# Editing a nanobody against ATP synthase subunit delta

Target, ATP synthase subunit delta from a marine sediment metagenome: MEKQKIIEDVFDKALEIILKLNVKEYHNFIKKLILDNIEIGDETIFIGSSDQRKISESFIEDINKELKSKGEKGVLKLSVSYLPIKGGVVIGYGKIRKNISLELLLKNVREESEMQISKDLFN

Starting nanobody, numbered sequentially along the chain: QVQLQESGGGLVQPGGSLRLSCAASGSISDINIMGWYRQAPGKQRELVAAISPDGSTLYADSVKGRFTISRDNAKNTVYLQMNSLKPEDTAVYYCTALRIADFPFYWGQGTQVTVSS

Folding the sequences together gives this model.
């Protein structure tokens, strides 16, 4: 299908909105990403260097407290190593990594919306 | 879950105007982009306008100067004012939303706009 320029501009705007979030809003966004994508509660959380000042060990410990209050393991760790991502997180457990970076999330949403456009043509 | 309900479509003569409304309800995030797609018979769906929470807007070239998108964040409602309507604007118009908190793309049921003499 032909890609419409305005659609590209919309997803560029979505990225801009996320990157302009204040610290509280970004924390809520990242917390939701972590909680929706962990399975065990002892995973390692990786961030990009651009988030070094926004995402701290105390933020991760607040999530651990919430997990423990739900009966979960609640021993997530913040990696000391940074990954080359603009935002979001990567979640690691052993050798497995789940990429929840902003770049990949927006790419996936864009692809899903383009598939919905194709699906509707068959009505 | 987000639900989108469009209204305001109808039959209008060329040069006329219509105002579409779309109310969003359900699990509304504080951060979303809302917009309008249209699909004419036998054509691909076309995004015609979008608006972000801060009020910034985007328009397809085919509607610039004739259509105006706006939103009321307190009511979670987006509007499309369509002026100087032409027969090529005839389509089903779908409200859409991108909810950034969990990244689904939501669609309404669509409302028919028909521009003919």

All structures and outcomes here come from computation, not from an assay.

## Step 1: Ala50Pro + Leu98Ser + Asp102Glu

Modeled here is Ala50Pro + Leu98Ser + Asp102Glu, which appears to impair binding severely. The variant cannot be placed reliably on the target. In the starting design, CDR3 Leu98 packs against target Phe11, while Ala50 and Asp102 only graze target Val10 and Lys32. Serine may forfeit that hydrophobic contact, and proline may distort CDR2.

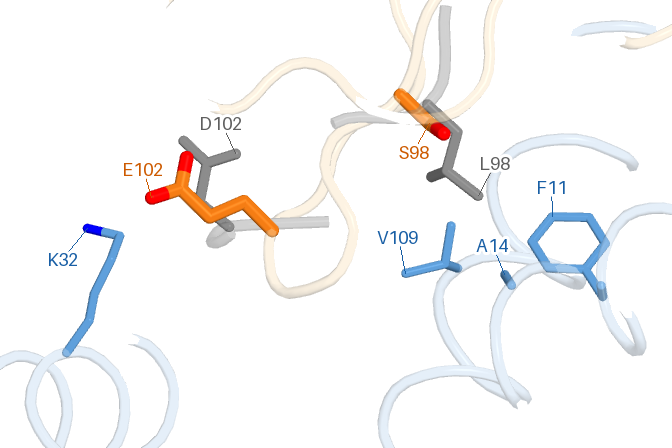
Leu98Ser and Asp102Glu overlaid on the earlier pose, with old side chains gray, new ones orange, and target Phe11, Ala14, Lys32 and Val109 blue. Each close-up shows one of several predicted models, with close polar atoms joined by dashes; the text counts only contacts that most of the models share.

## Step 2: Ile33Tyr + Ser52Thr + Asp102Gly

Ile33Tyr + Ser52Thr + Asp102Gly is likely very detrimental to binding relative to the current lead, still the starting design. No dependable complex emerges. CDR1 Ile33 normally rests on target Val10, Lys13, Ala14 and Ile17, with Ser52 also against Lys13. Tyrosine may fit this helical face poorly, though its effect is not isolated.

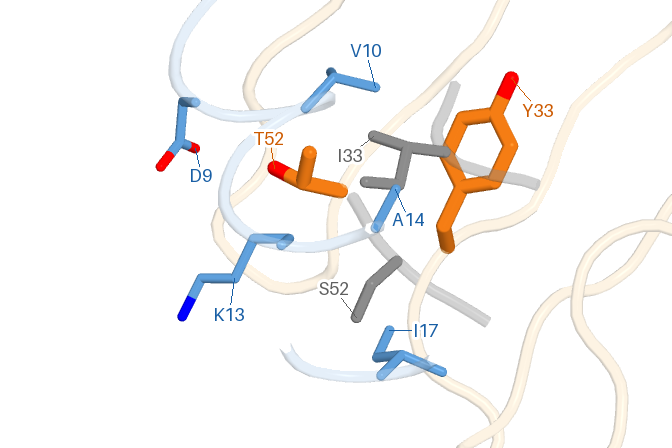
Ile33Tyr and Ser52Thr with target Val10, Lys13, Ala14 and Ile17.

## Step 3: Ile31Met + Ile33Val + Phe103Trp

The Ile31Met + Ile33Val + Phe103Trp combination sharply reduces predicted affinity. Its placement is uncertain, and all three edits alter hydrophobic contacts. Ile31 meets target Leu21, Ile33 covers the helix around target Ala14, and CDR3 Phe103 sits among target Ile18, Phe29, Leu105, Leu106 and Val109. Valine could underfill its site, and tryptophan could crowd its own.

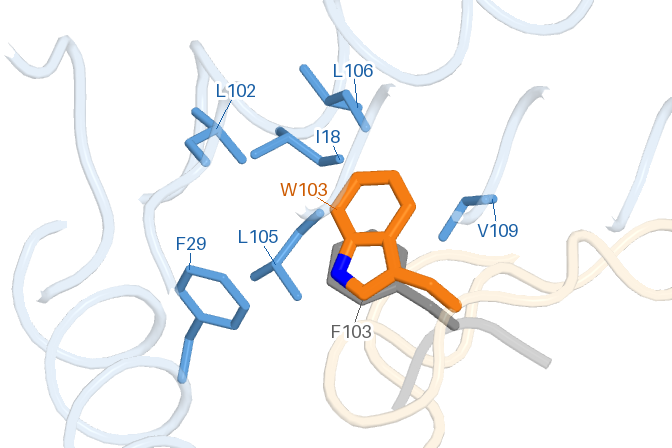
Phe103Trp with target Ile18, Phe29, Leu105, Leu106 and Val109.

## Step 4: Ser56Ala + Leu98Tyr + Asp102Trp

Relative to the current lead, Ser56Ala + Leu98Tyr + Asp102Trp makes the predicted interaction much weaker. No credible binding mode is found. Alanine cannot keep the hydrogen bond from CDR2 Ser56 to target Lys13, and two new aromatic rings may overload CDR3, including its contact with target Phe11.

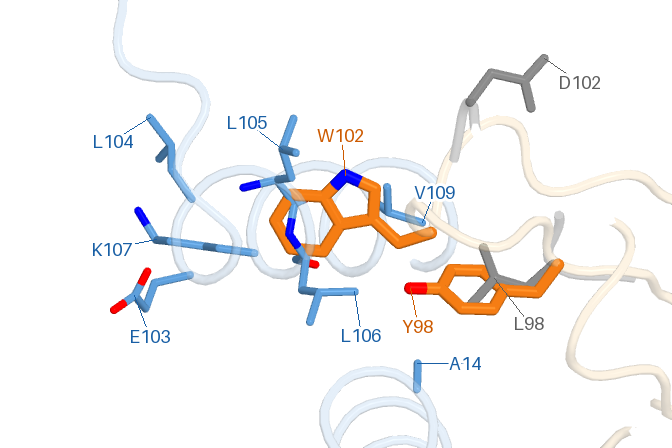
Asp102Trp and Leu98Tyr overlaid on the earlier pose, with target Ala14, Leu105, Leu106 and Val109.

## Step 5: Ser56Leu + Leu58Val + Phe103Trp

The modeled Ser56Leu + Leu58Val + Phe103Trp variant appears to bind far less well. Its orientation is unresolved. The edits remove the hydroxyl that bonds to target Lys13, shorten the CDR2 side chain lying on target Ile6, Asp9 and Val10, and again enlarge Phe103. Any of these could contribute.

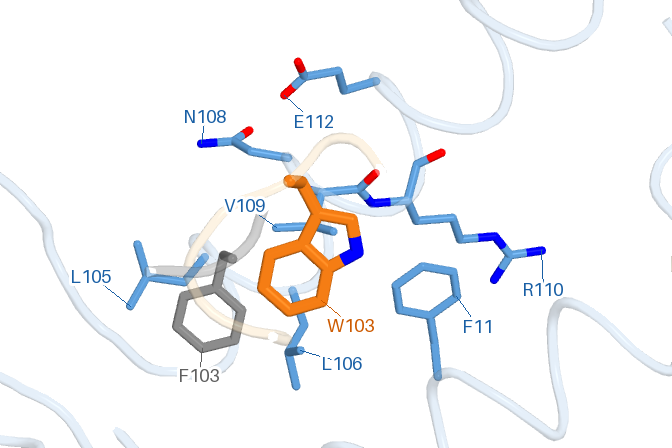
Phe103Trp overlaid on the earlier pose, with target Phe11, Leu105, Leu106 and Val109.

## Step 6: Ala50Val + Ser56His + Tyr59Ile

Ala50Val + Ser56His + Tyr59Ile is likely to be highly detrimental to binding. This CDR2 variant has no trustworthy docked structure. Ala50 and Tyr59 only brush target Val10 and Ile6, so their replacements may act by reshaping the nanobody, while histidine may disturb the contact with target Lys13.

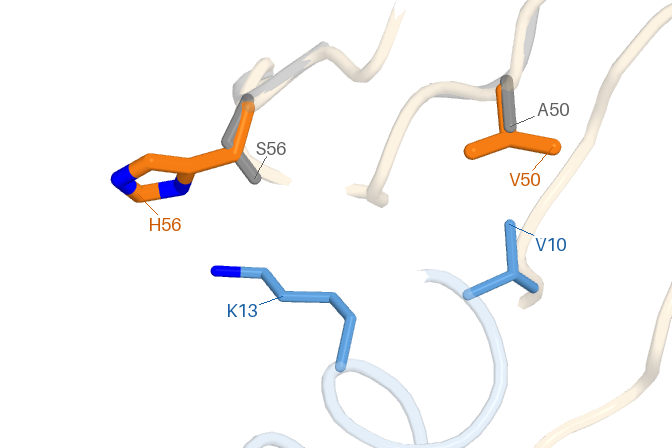
Ala50Val and Ser56His overlaid on the earlier pose, with target Val10 and Lys13.

## Step 7: Ile33Val + Asp54Glu + Ile100Gln

The Ile33Val + Asp54Glu + Ile100Gln combination greatly lowers computed affinity. The complex is again poorly defined. Besides trimming Ile33, it lengthens the CDR2 acid paired with target Lys13. It also puts a polar amide where CDR3 Ile100 meets target Ala14, Ile17 and Ile18, plausibly a poor match for that nonpolar patch.

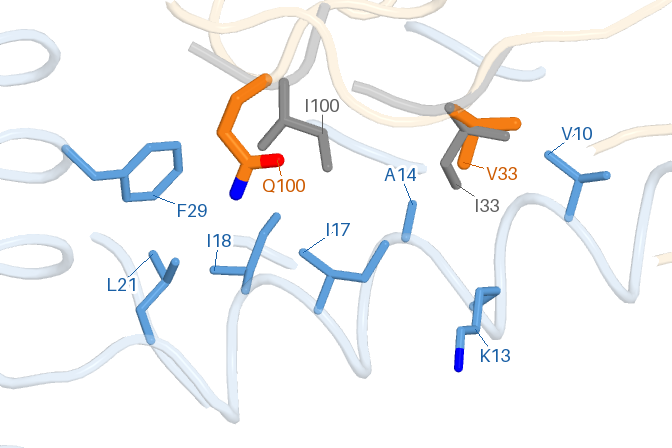
Ile100Gln and Ile33Val overlaid on the earlier pose, with target Val10, Ala14, Ile17 and Ile18.

## Step 8: Pro104Lys

Relative to the current lead, Pro104Lys makes the predicted interaction much stronger, and the variant becomes the new lead. CDR3 Pro104 has no consistent target contact, and lysine only skims target Val109. Framework Tyr37 gains packing against target Ile7. These small changes hardly explain the gain; removing proline may let the loop seat neighboring Phe103 and Phe105 more favorably.

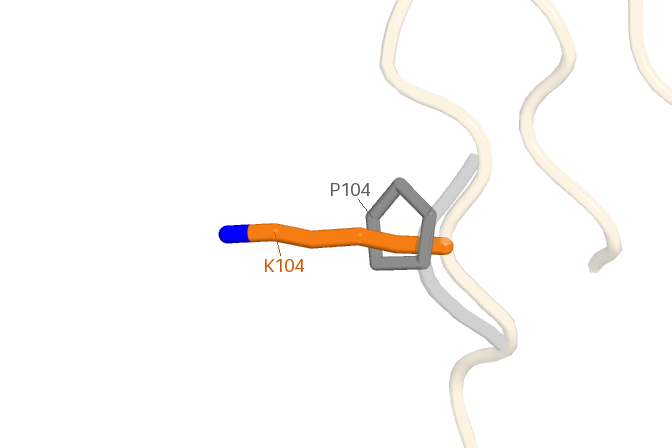
Pro104Lys, with no target residue close enough to be drawn.

## Step 9: Ser56Asp + Ala101Tyr + Phe103Tyr

In the model, Ser56Asp + Ala101Tyr + Phe103Tyr appears to leave binding essentially unaffected, and is not kept. Asp56 turns the hydrogen bond with target Lys13 into a salt bridge, and Tyr101 reaches target Phe29. Tyr103 keeps target Leu105, adds Leu33 and hydrogen-bonds to Asp36, but loses Ile18, Leu106 and Val109. The gains and losses may cancel.

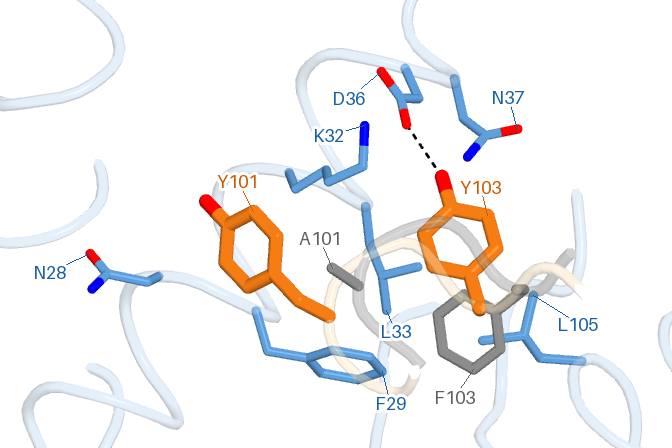
Phe103Tyr and Ala101Tyr with target Phe29, Leu33, Asp36 and Leu105.

## Step 10: Asn32Asp

Asn32Asp is likely neutral for binding, and the current lead stands. Neither side chain at this CDR1 position holds a persistent target contact. Tyr37 leaves target Ile7 and Ser56 loses its hydrogen bond to target Lys13, suggesting that neither contact is essential.

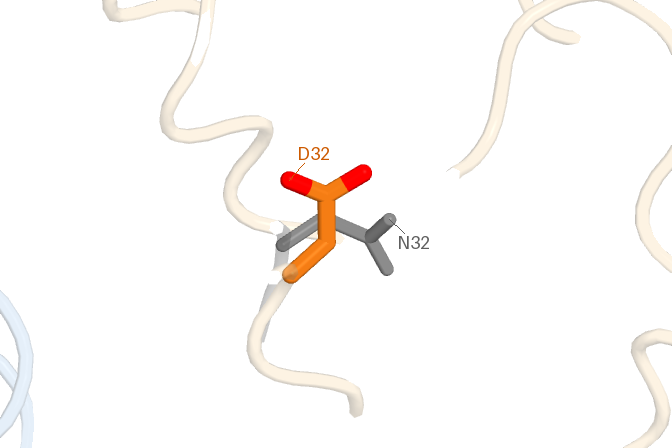
Asn32Asp, with no target residue near enough to be shown.

## Step 11: Leu58Asp

The Leu58Asp substitution strongly reduces predicted affinity. Aspartate retains target Ile6 and forms a salt bridge with Lys13, but gives up packing on Asp9 and Val10 and brings its negative charge close to Asp9. Tyr37, Arg45 and Ser52 of the nanobody also lose contacts. Repulsion and the cost of burying a charge probably outweigh the new ion pair.

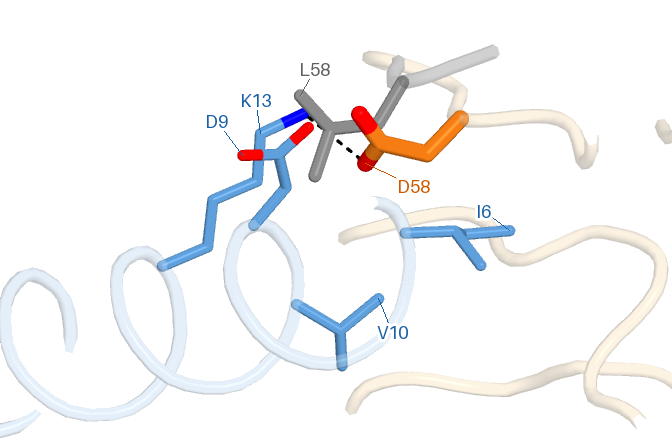
Leu58Asp with target Ile6, Asp9, Val10 and Lys13.

## Step 12: Ile33Val + Ser52Gly + Tyr59Phe

Against the current lead, Ile33Val + Ser52Gly + Tyr59Phe makes the computed interaction far weaker. No reliable arrangement is obtained. Each edit removes atoms: a methyl group over the target helix, the side chain touching target Lys13, and a hydroxyl from a residue that just reaches target Ile6. Their effects cannot be separated here.

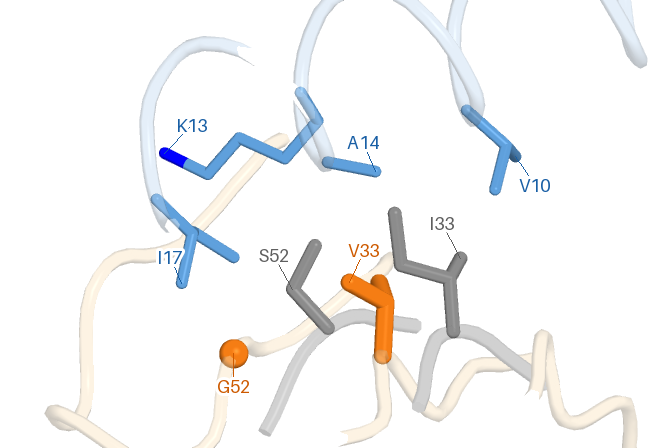
Ile33Val and Ser52Gly with target Val10, Lys13, Ala14 and Ile17.

## Step 13: Ile31Leu + Pro53Arg + Ile100Val

Modeled next is Ile31Leu + Pro53Arg + Ile100Val, which appears to impair binding greatly. Leu31 loses faint contacts with target Ile17 and Leu21, and Arg53 abandons the packing that CDR2 Pro53 makes on Ile17. Val100 keeps target Ala14 and Ile18 but also releases Ile17. Uncovering this hydrophobic residue from three sides at once may account for the loss.

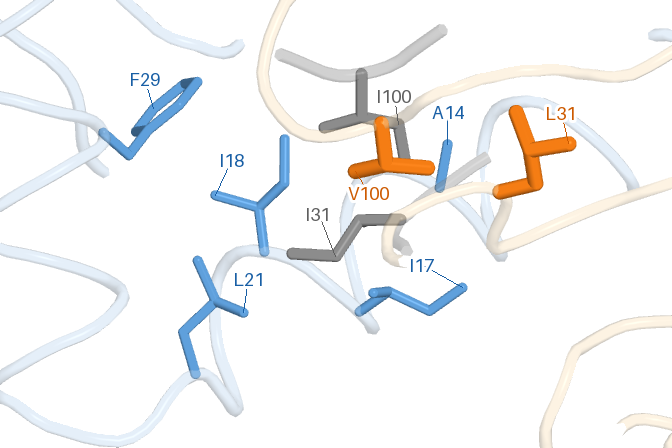
Ile100Val and Ile31Leu with target Ala14, Ile17, Ile18 and Leu21.

## Step 14: Asp54Glu + Leu98Lys + Phe105Ile

Asp54Glu + Leu98Lys + Phe105Ile is likely very unfavorable for binding. The model cannot settle on a complex. In the current lead, Leu98 and Phe105 both touch target Phe11, and Phe105 also meets target Ser113. A charge beside Phe11 is a plausible liability, although the lost ring and the longer partner for target Lys13 may also matter.

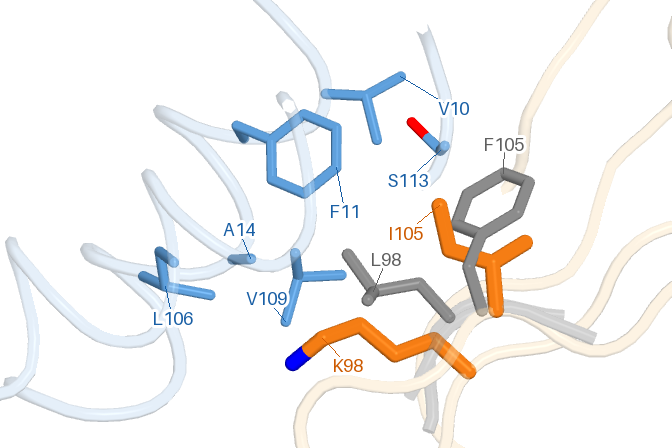
Leu98Lys and Phe105Ile overlaid on the earlier pose, with target Phe11, Val109 and Ser113.

## Step 15: Ile33Val

The Ile33Val substitution alone greatly reduces predicted affinity. Isoleucine packs against target Val10, Lys13, Ala14 and Ile17, whereas valine only grazes Val10 and Ile17. One methyl group thus seems necessary to reach the helix, and its absence could suffice to explain steps 3, 7 and 12.

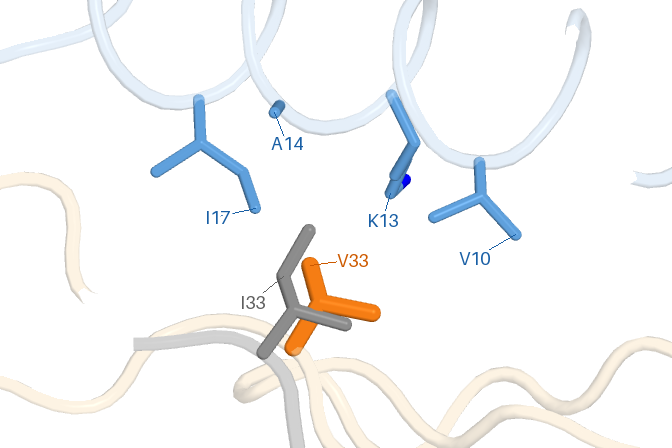
Ile33Val with target Val10, Lys13, Ala14 and Ile17.

## Step 16: Ser52Tyr + Ile100Val + Ala101Arg

Relative to the current lead, Ser52Tyr + Ile100Val + Ala101Arg makes the predicted interaction stronger, and all three edits are carried forward. Arg101 replaces a glancing contact with target Lys32 by a salt bridge to Glu25. Tyr52 stays against target Lys13, and Val100 holds target Ala14 and Ile18 without Ile17. Framework Trp107 gains packing and a hydrogen bond to the backbone of target Ser113.

Meanwhile, Ser56 loses its bond to target Lys13, and Leu58 leaves target Asp9 and Val10. No edit can be credited separately, but Val100 is evidently tolerated here, which shifts suspicion in step 13 toward its companions. Likewise, the introduced charge seems a likelier cause than lost packing in step 11.

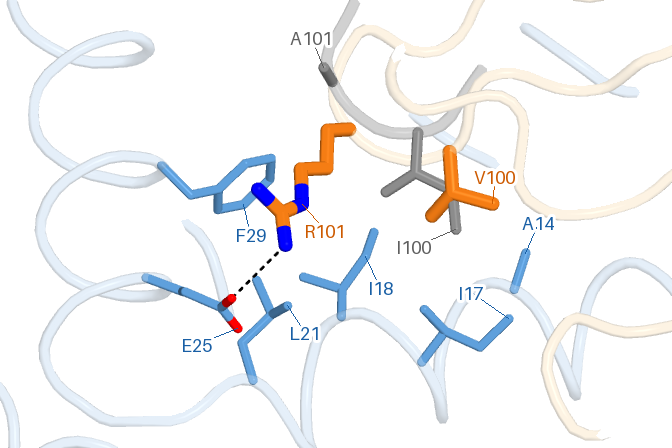
Ile100Val and Ala101Arg with target Ala14, Ile18, Glu25 and Phe29.

## Step 17: Asn32Asp + Asp102Glu + Phe105Leu

The modeled Asn32Asp + Asp102Glu + Phe105Leu variant appears to enhance binding and becomes the lead. Asp32 now packs against target Ile17, while position 102 remains without a lasting contact. The nanobody's Leu105 keeps target Ser113 but releases Phe11. Tyr52 gains target Val10, and Arg101 gains target Leu21 and Phe29, whereas the Tyr37 contact with target Ile7 and the Trp107 hydrogen bond disappear. Since Asn32Asp alone is neutral in step 10, the benefit may come from the other edits or from a collective resettling of the loops.

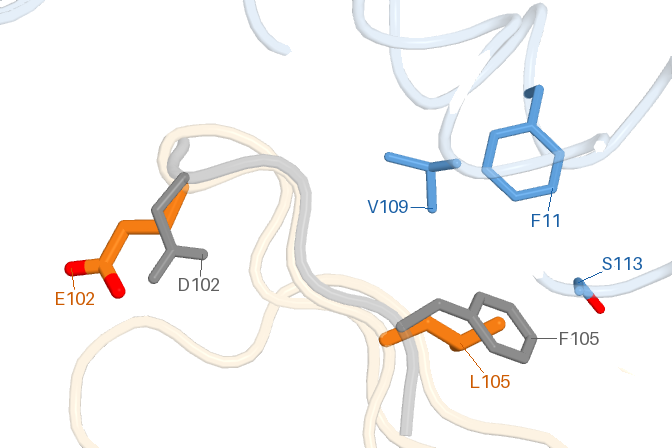
Phe105Leu and Asp102Glu with target Phe11, Val109 and Ser113.

## The resulting design

The best design overall carries Asn32Asp + Ser52Tyr + Ile100Val + Ala101Arg + Asp102Glu + Pro104Lys + Phe105Leu. It is predicted to bind far better than the start, with a confidently modeled interface.

Final sequence: QVQLQESGGGLVQPGGSLRLSCAASGSISDIDIMGWYRQAPGKQRELVAAIYPDGSTLYADSVKGRFTISRDNAKNTVYLQMNSLKPEDTAVYYCTALRVREFKLYWGQGTQVTVSS

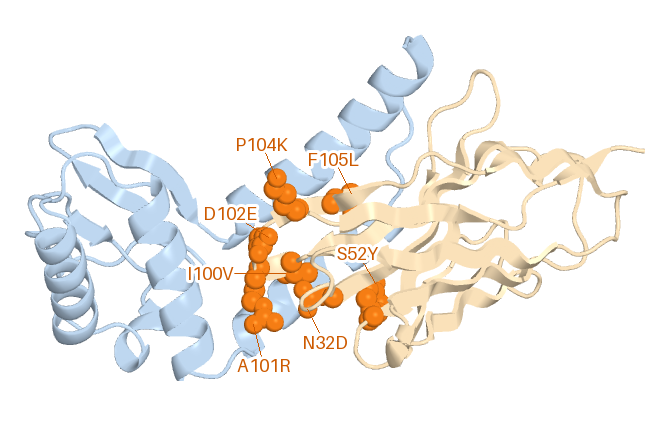
The final complex, with the target pale blue, the nanobody pale orange and side chains that differ from the start as orange spheres.

## What the predictions favor

The predictions favor close hydrophobic coverage of the target helix from Ile6 to Ile18. Nanobody Ile33 is the best-supported requirement, spanning target Val10, Ala14 and Ile17. Around it, Leu47 and Leu58 cover target Ile6, Pro53 meets Ile17, Leu98 meets Phe11, and valine or isoleucine at position 100 covers Ala14 and Ile18. Phe103 occupies the patch formed by target Ile18, Phe29, Leu105 and Leu106, while the nanobody's Leu105 and Trp107 rest on target Ser113.

Charged and polar groups suit the margins: Asp54 and Tyr52 at target Lys13, framework Arg45 at target Asp120, and Arg101, whose long side chain can reach target Glu25 or lie along Leu21 and Phe29. Position 104 favors lysine over proline, possibly for reasons of loop shape.

The clearest things to avoid are shortening Ile33 and placing an acid at position 58, beside target Asp9. Tyrosine at 33, glutamate at 54, glutamine at 100, tryptophan at 103, and serine, tyrosine or lysine at 98 also warrant caution, although each is tested only alongside other edits.